The target is a tautomerase enzyme family protein.

Target sequence: MPVVRISIRKDLKRETKLAISDAVHRALVEEFKIPDADFWHIIDEVEPGNIIFPKEYLGVQHGENLTIVNICAAAGRTPEIKRNLFKAIHRYATANQTEVPGNDICVFLQENNGLTDYSWGNGEVQLPPHLLAKLKEMEAAK

Starting nanobody, numbered sequentially along the chain: QVQLQESGGGLVQAGGSLRLSCAASGNISSISRMGWYRQAPGKEREFVAAIYWDGNARYADSVKGRFTISRDNAKNTVYLQMNSLKPEDTAVYYCASSLQVYWGQGTQVTVSS

Here is the predicted structure of the unmutated complex.
Amino acid sequence: MPVVRISIRKDLKRETKLAISDAVHRALVEEFKIPDADFWHIIDEVEPGNIIFPKEYLGVQHGENLTIVNICAAAGRTPEIKRNLFKAIHRYATANQTEVPGNDICVFLQENNGLTDYSWGNGEVQLPPHLLAKLKEMEAAK
Amino acid sequence: QVQLQESGGGLVQAGGSLRLSCAASGNISSISRMGWYRQAPGKEREFVAAIYWDGNARYADSVKGRFTISRDNAKNTVYLQMNSLKPEDTAVYYCASSLQVYWGQGTQVTVSS
């Protein structure tokens, strides 16, 4: 279910872009416990100069290859699990490529309700069976 | 660009074993993630196994304990050892790199009862 958007300089190696994509998925499987086959990734290749950011922000120094990872996921995970996700993304992405250092990997988590806030197509909300049962219970209690 | 070539498919009796190979070609010095997927006639393609550059492996529940994914770093090749094969393992098996970005052409595995 998580949808991942990776905004990264167009002129970086394709191997770098794929390594960061793989690292994010691995971290989501391990820390958010999503299924291995459940991946939705967009690699947004951005012309150099079109990712605009401060050189320093809250004590973090940023270089030319700053990369933004946006993750849209269902709400309900604890702050500790979210921090573990950020650490895992950092660990896997920096071990597996060299063009984007860890201080340039920015991760933002956007949460939705996990039940009614998305459509996978056809103008409908599709849910796996266990969430469909939960939604039906909620609707019946009203 | 990565080119992937599967080999090792064939016909085998139930309870038997096969080893699939996936060789990567091109200018890749390392492979971040390799995966095996399979598609039986009339079914959706499904995840079987994945291995990362550091040797960490993951498996679909349906194959855990029977299948083993491994890699030979010197040959840039990934293997799928399939033991205790069942008729329901009959499918075309595909090797893929990363999150299904590059695919091989597939190799047929047929398990007869």

All structures and binding outcomes here are computed predictions, not measurements.

In the binder, N56 of CDR2 rests against target R26, and Y102 of CDR3 hydrogen-bonds to target R14. True or false: N56D+Y102N would boost predicted affinity?

Prediction: True, affinity goes up. D56 forms a salt bridge with R26, while N102 makes no lasting contact. Binder R58 loses its contact with target V29 and its salt bridge to target D36, and now sits near the like-charged R26. The new charge pair plausibly outweighs these losses, though neither swap is tested alone. This variant becomes the parent.

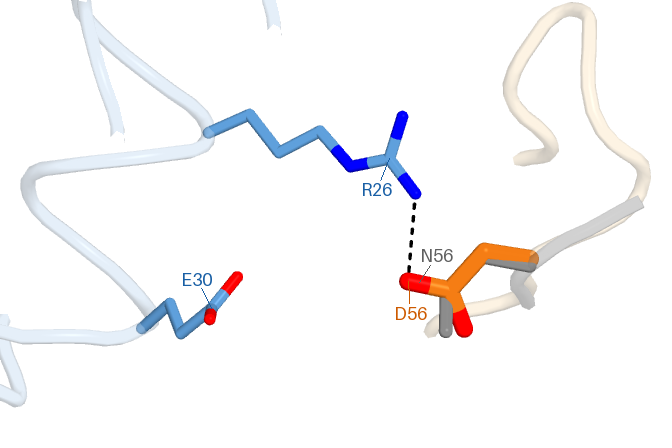
N56D beside target R26 and E30, with the old side chain gray, the new one orange and target residues blue. Each close-up shows one of several predicted models, with close polar atoms joined by dashes; the text goes by what most predictions agree on, which may be fewer bonds.

Binder S98, in CDR3, hydrogen-bonds to D22 on a target helix. Does the S98P variant gain or lose predicted affinity?

Prediction: It loses a great deal, and no reliable pose emerges. Proline cannot donate a hydrogen bond and restricts the backbone, either of which could unsettle this loop.

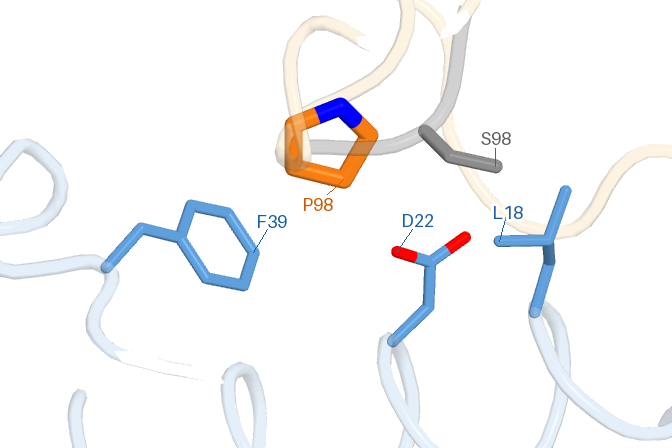
S98P with target L18, D22 and F39.

Binder W53, in CDR2, lies against target A95 and N96. Should W53N be expected to bind worse than the parent?

Prediction: Yes, worse. N53 only grazes N96. Binder R58 gains a salt bridge to target E30, but binder S98 loses its hydrogen bond to D22 and V101 leaves target L18. A small polar side chain probably cannot cover the surface that the indole ring did.

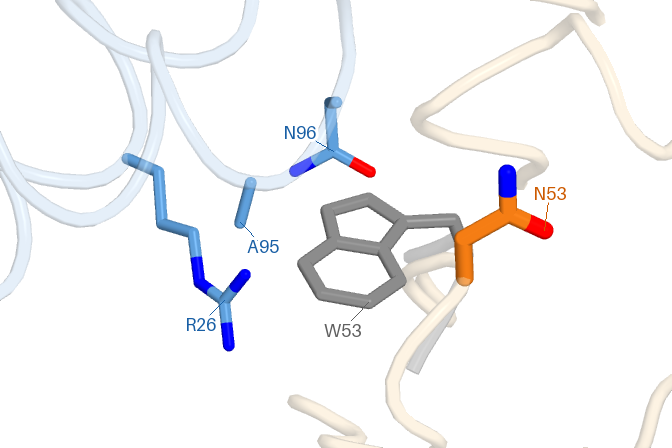
W53N with target R26, A95 and N96.

Binder S29, in CDR1, has no regular contact, whereas L99, in CDR3, nestles against target H25, F39 and H41. True or false: S29Y+L99S would raise predicted affinity?

Prediction: False; affinity drops sharply. Y29 finds no partner either. S99 hydrogen-bonds to D22 and still touches F39, but leaves both histidines, and binder S32 and Q100 lose contact with target A19 and F39, respectively. Removing leucine from this cluster of rings is the likelier cause.

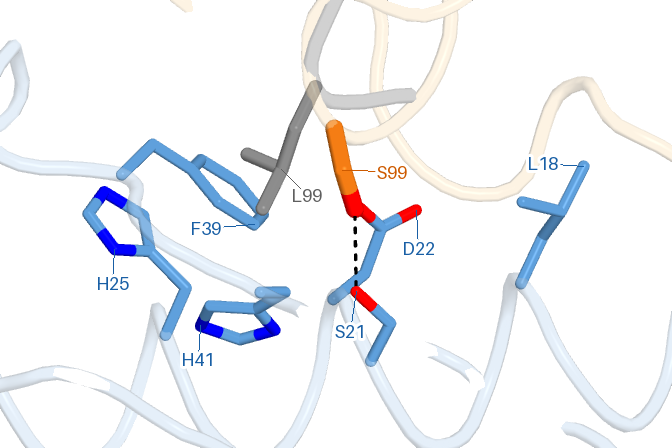
L99S with target L18, S21, D22, H25, F39 and H41.

Binder R33, in CDR1, touches target D22 and forms a salt bridge with D36, while Y52, in CDR2, leans on target R26. Does R33N+Y52N gain or lose predicted affinity?

Prediction: It loses heavily, with no dependable pose. Two large side chains and a positive charge go at once, so the cost cannot be divided between the swaps.

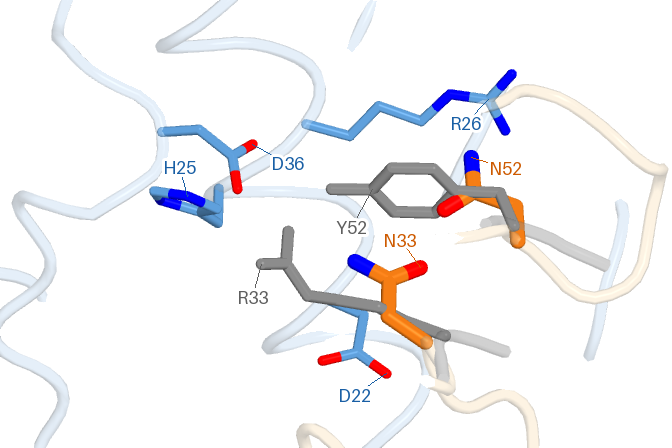
R33N+Y52N laid onto the parent's pose, with target D22, H25, R26 and D36.

Binder R58, in CDR2, touches target D36 and lies near the positive R26, and S98 hydrogen-bonds to target D22. Should R58K+S98H be expected to bind worse than the parent?

Prediction: No, it should bind better. K58 meets target E30 in a salt bridge. H98 hydrogen-bonds to target E15 and D22 and presses against L18 and D22. Binder R33 adds a backbone hydrogen bond to D22, although V101 slips off L18 and D56 comes near the like-charged E30. Better charge pairing and fuller coverage of the helix may both help. This is the new parent.

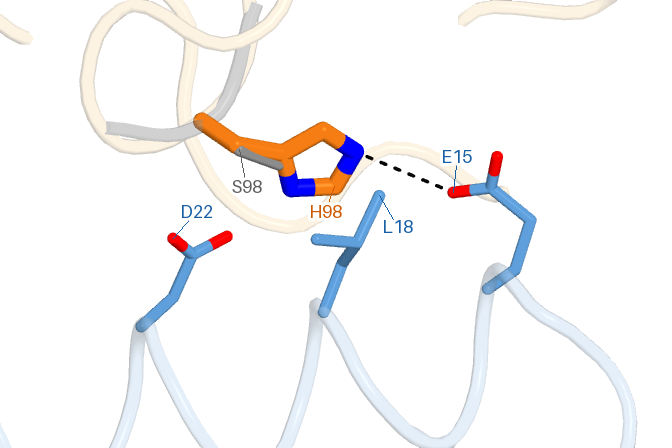
S98H with target E15, L18 and D22.

Binder K58 now pairs with target E30, and H98 spans target E15, L18 and D22. True or false: K58R+H98G would improve predicted affinity?

Prediction: False; affinity goes down. R58 again sits near R26, without the E30 salt bridge, and G98 hardly reaches D22. Either loss could account for the decline.

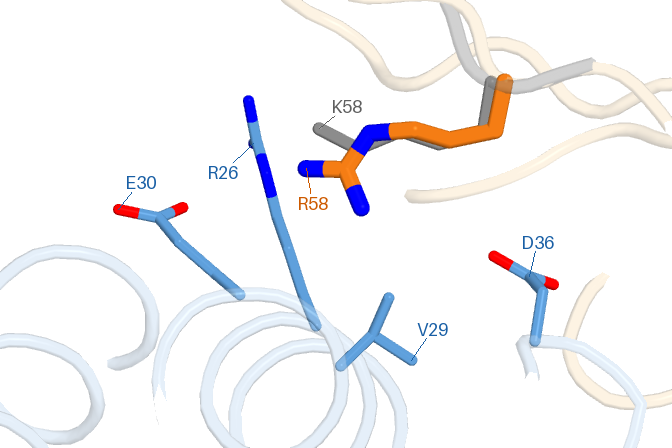
K58R with target R26, V29, E30 and D36.

Binder S30, in CDR1, just brushes target E15. Does S30K gain or lose predicted affinity?

Prediction: Neither; affinity is about unchanged, and the parent stays. K30 also just brushes E15. An opposite charge seems to add little at the rim when no salt bridge forms.

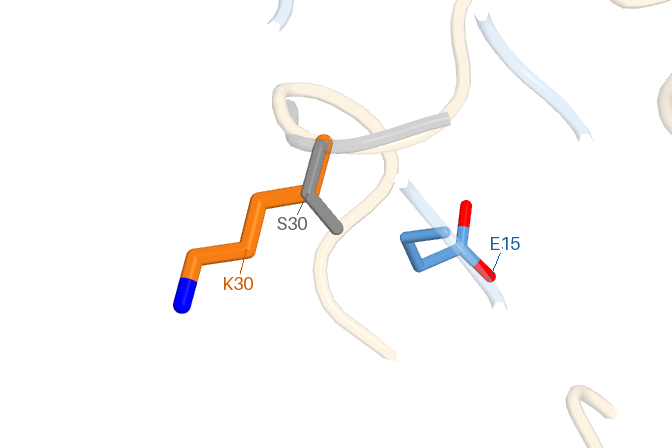
S30K with target E15.

With binder S30 skimming target E15 and Y52 lying against target R26, should S30T+Y52D be expected to bind worse than the parent?

Prediction: Yes, worse. T30 stays marginal, and D52 forms a salt bridge with R26. Binder W53 shifts from target A95 to Y92, and K58 fits less closely against E30. Since binder D54 and D56 already pair with R26, another acid may be worth less than the aromatic ring it replaces.

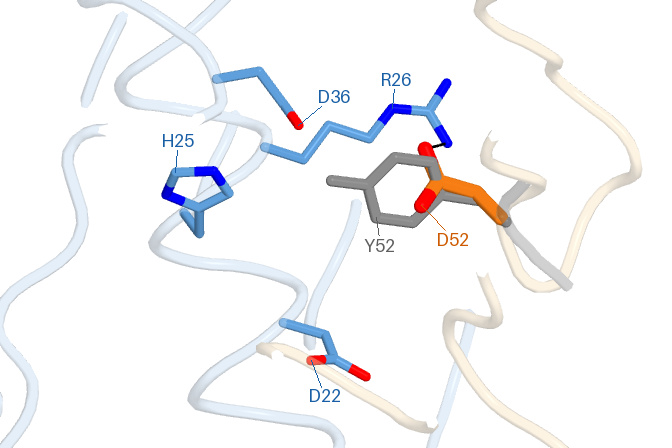
Y52D with target D22, H25, R26 and D36.

Binder D56 touches target R26 and forms a salt bridge with it, but also lies near the negative E30. True or false: D56I would boost predicted affinity?

Prediction: False; affinity falls. I56 keeps the contact with R26 but cannot pair with its charge. Binder S32, W53 and V101 pick up target N96, Y92 and L18, respectively, without making up the difference. The salt bridge appears to be worth the nearby repulsion.

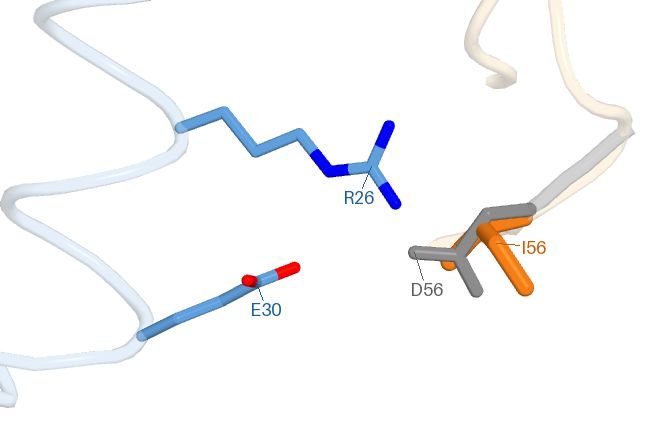
D56I with target R26 and E30.

Binder Y52 rests on target R26, and H98 engages target E15, L18 and D22. Does Y52A+H98N gain or lose predicted affinity?

Prediction: It loses a lot, and the placement becomes uncertain. Removing rings from two loops together may leave too little to seat the binder.

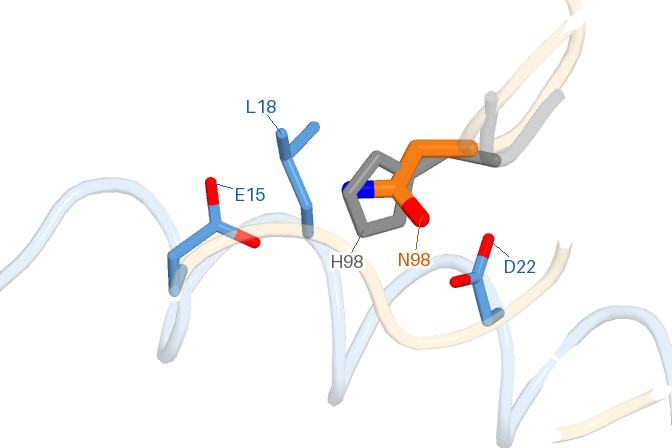
H98N laid onto the parent's pose, with target E15, L18 and D22.

Binder Y52 and D56 both contact target R26, the latter through a salt bridge. Should Y52V+D56N be expected to bind worse than the parent?

Prediction: Yes, far worse, with no trustworthy pose. The starting design docked with N56, which casts suspicion on the loss of tyrosine, though both swaps could weaken the hold on R26.

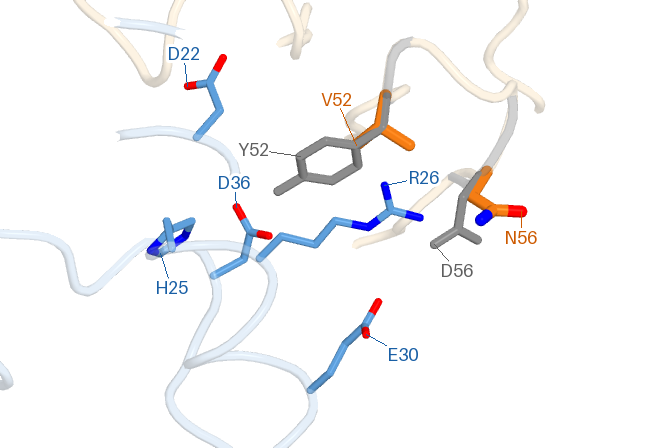
Y52V+D56N laid onto the parent's pose, with target D22, H25, R26, E30 and D36.

In CDR3, binder H98 contacts target E15, L18 and D22, while V101 only skims target R14 and L18. True or false: H98P+V101Q would increase predicted affinity?

Prediction: False; affinity falls steeply. P98 touches target F39 instead, and Q101 has no stable partner. Binder L99 now meets D22 and Q100 meets L18, while R33 loses its backbone hydrogen bond to D22, and S32 and D56 loosen from A19 and R26. As with S98P, proline is the likely problem, here apparently shifting the loop.

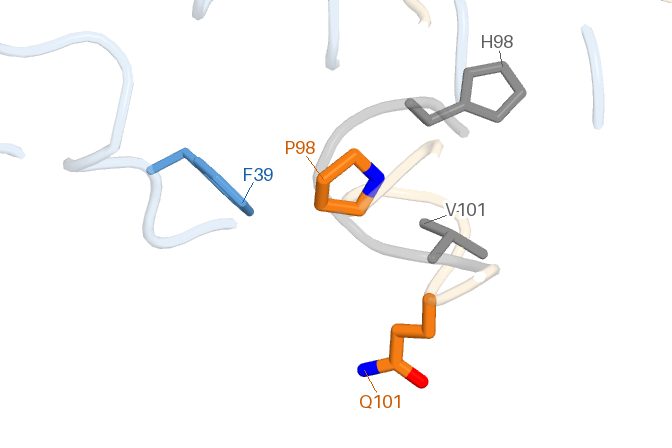
H98P+V101Q with target F39, the parent laid onto the new pose.

Binder Q100, in CDR3, sits against target F39. Does Q100T gain or lose predicted affinity?

Prediction: It gains affinity and becomes the parent. T100 touches the same F39, so the contacts do not explain the gain. A shorter, branched side chain might steady the loop.

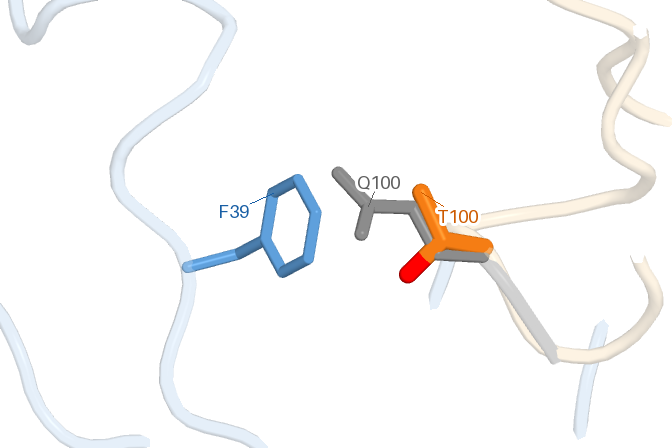
Q100T with target F39.

Binder D54, in CDR2, forms a salt bridge with target R26. Should D54N be expected to bind worse than the parent?

Prediction: Yes, much worse. N54 scarcely reaches R26, binder R33 loses its backbone hydrogen bond to D22, and K58 loosens against E30. Asparagine is nearly the same size as aspartate, so the charge is probably what matters.

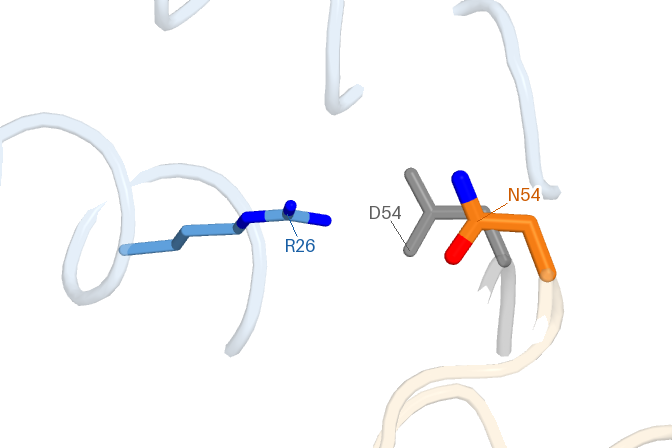
D54N with target R26.

Binder Y52 lies on target R26, and W53 covers target A95 and N96. True or false: Y52N+W53D would boost predicted affinity?

Prediction: False; affinity plunges, and no convincing pose remains. CDR2 loses both aromatic side chains, consistent with the earlier declines when either was replaced.

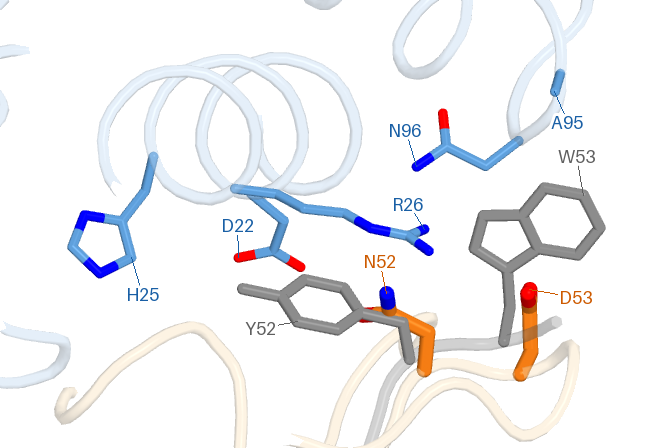
Y52N+W53D laid onto the parent's pose, with target D22, H25, R26, A95 and N96.

The best design carries N56D+R58K+S98H+Q100T+Y102N. It is predicted to bind far better than the start, and its modelled interface is confident.

Final sequence: QVQLQESGGGLVQAGGSLRLSCAASGNISSISRMGWYRQAPGKEREFVAAIYWDGDAKYADSVKGRFTISRDNAKNTVYLQMNSLKPEDTAVYYCASHLTVNWGQGTQVTVSS

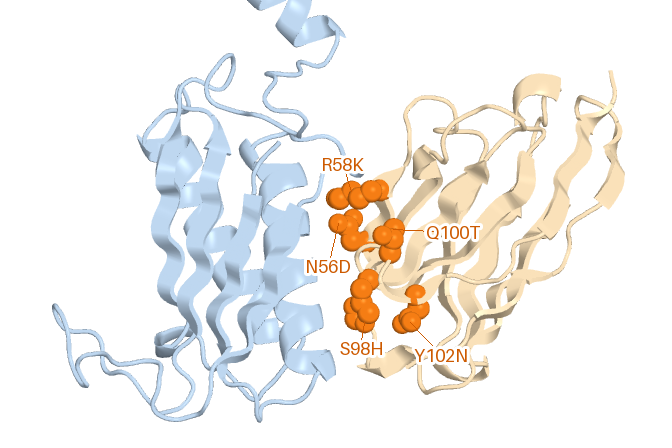
The final complex, with the target pale blue, the binder pale orange and the side chains that differ from the start as orange spheres.

The predictions favor a binder that surrounds target R26 with acids at positions 54 and 56 and a tyrosine at 52, while a lysine at 58 pairs with target E30. Target D22 is the other hub, hydrogen-bonded by binder S32, R33 and H98. That histidine also covers target L18, though its bond to E15 is absent from the final model.

Around these polar contacts, the models favor tryptophan at binder position 53 against target A95 and N96, leucine at 99 against H25, F39 and H41, and threonine at 100 beside F39. Binder framework residue F47 rests on target D36. Position 30 appears to matter little, and the tyrosine at 102 seems dispensable.

The predictions argue against neutralizing either CDR2 acid, shrinking W53 or L99, and placing proline at 98. Every variant lacking Y52 also fared worse, although each carried a second swap.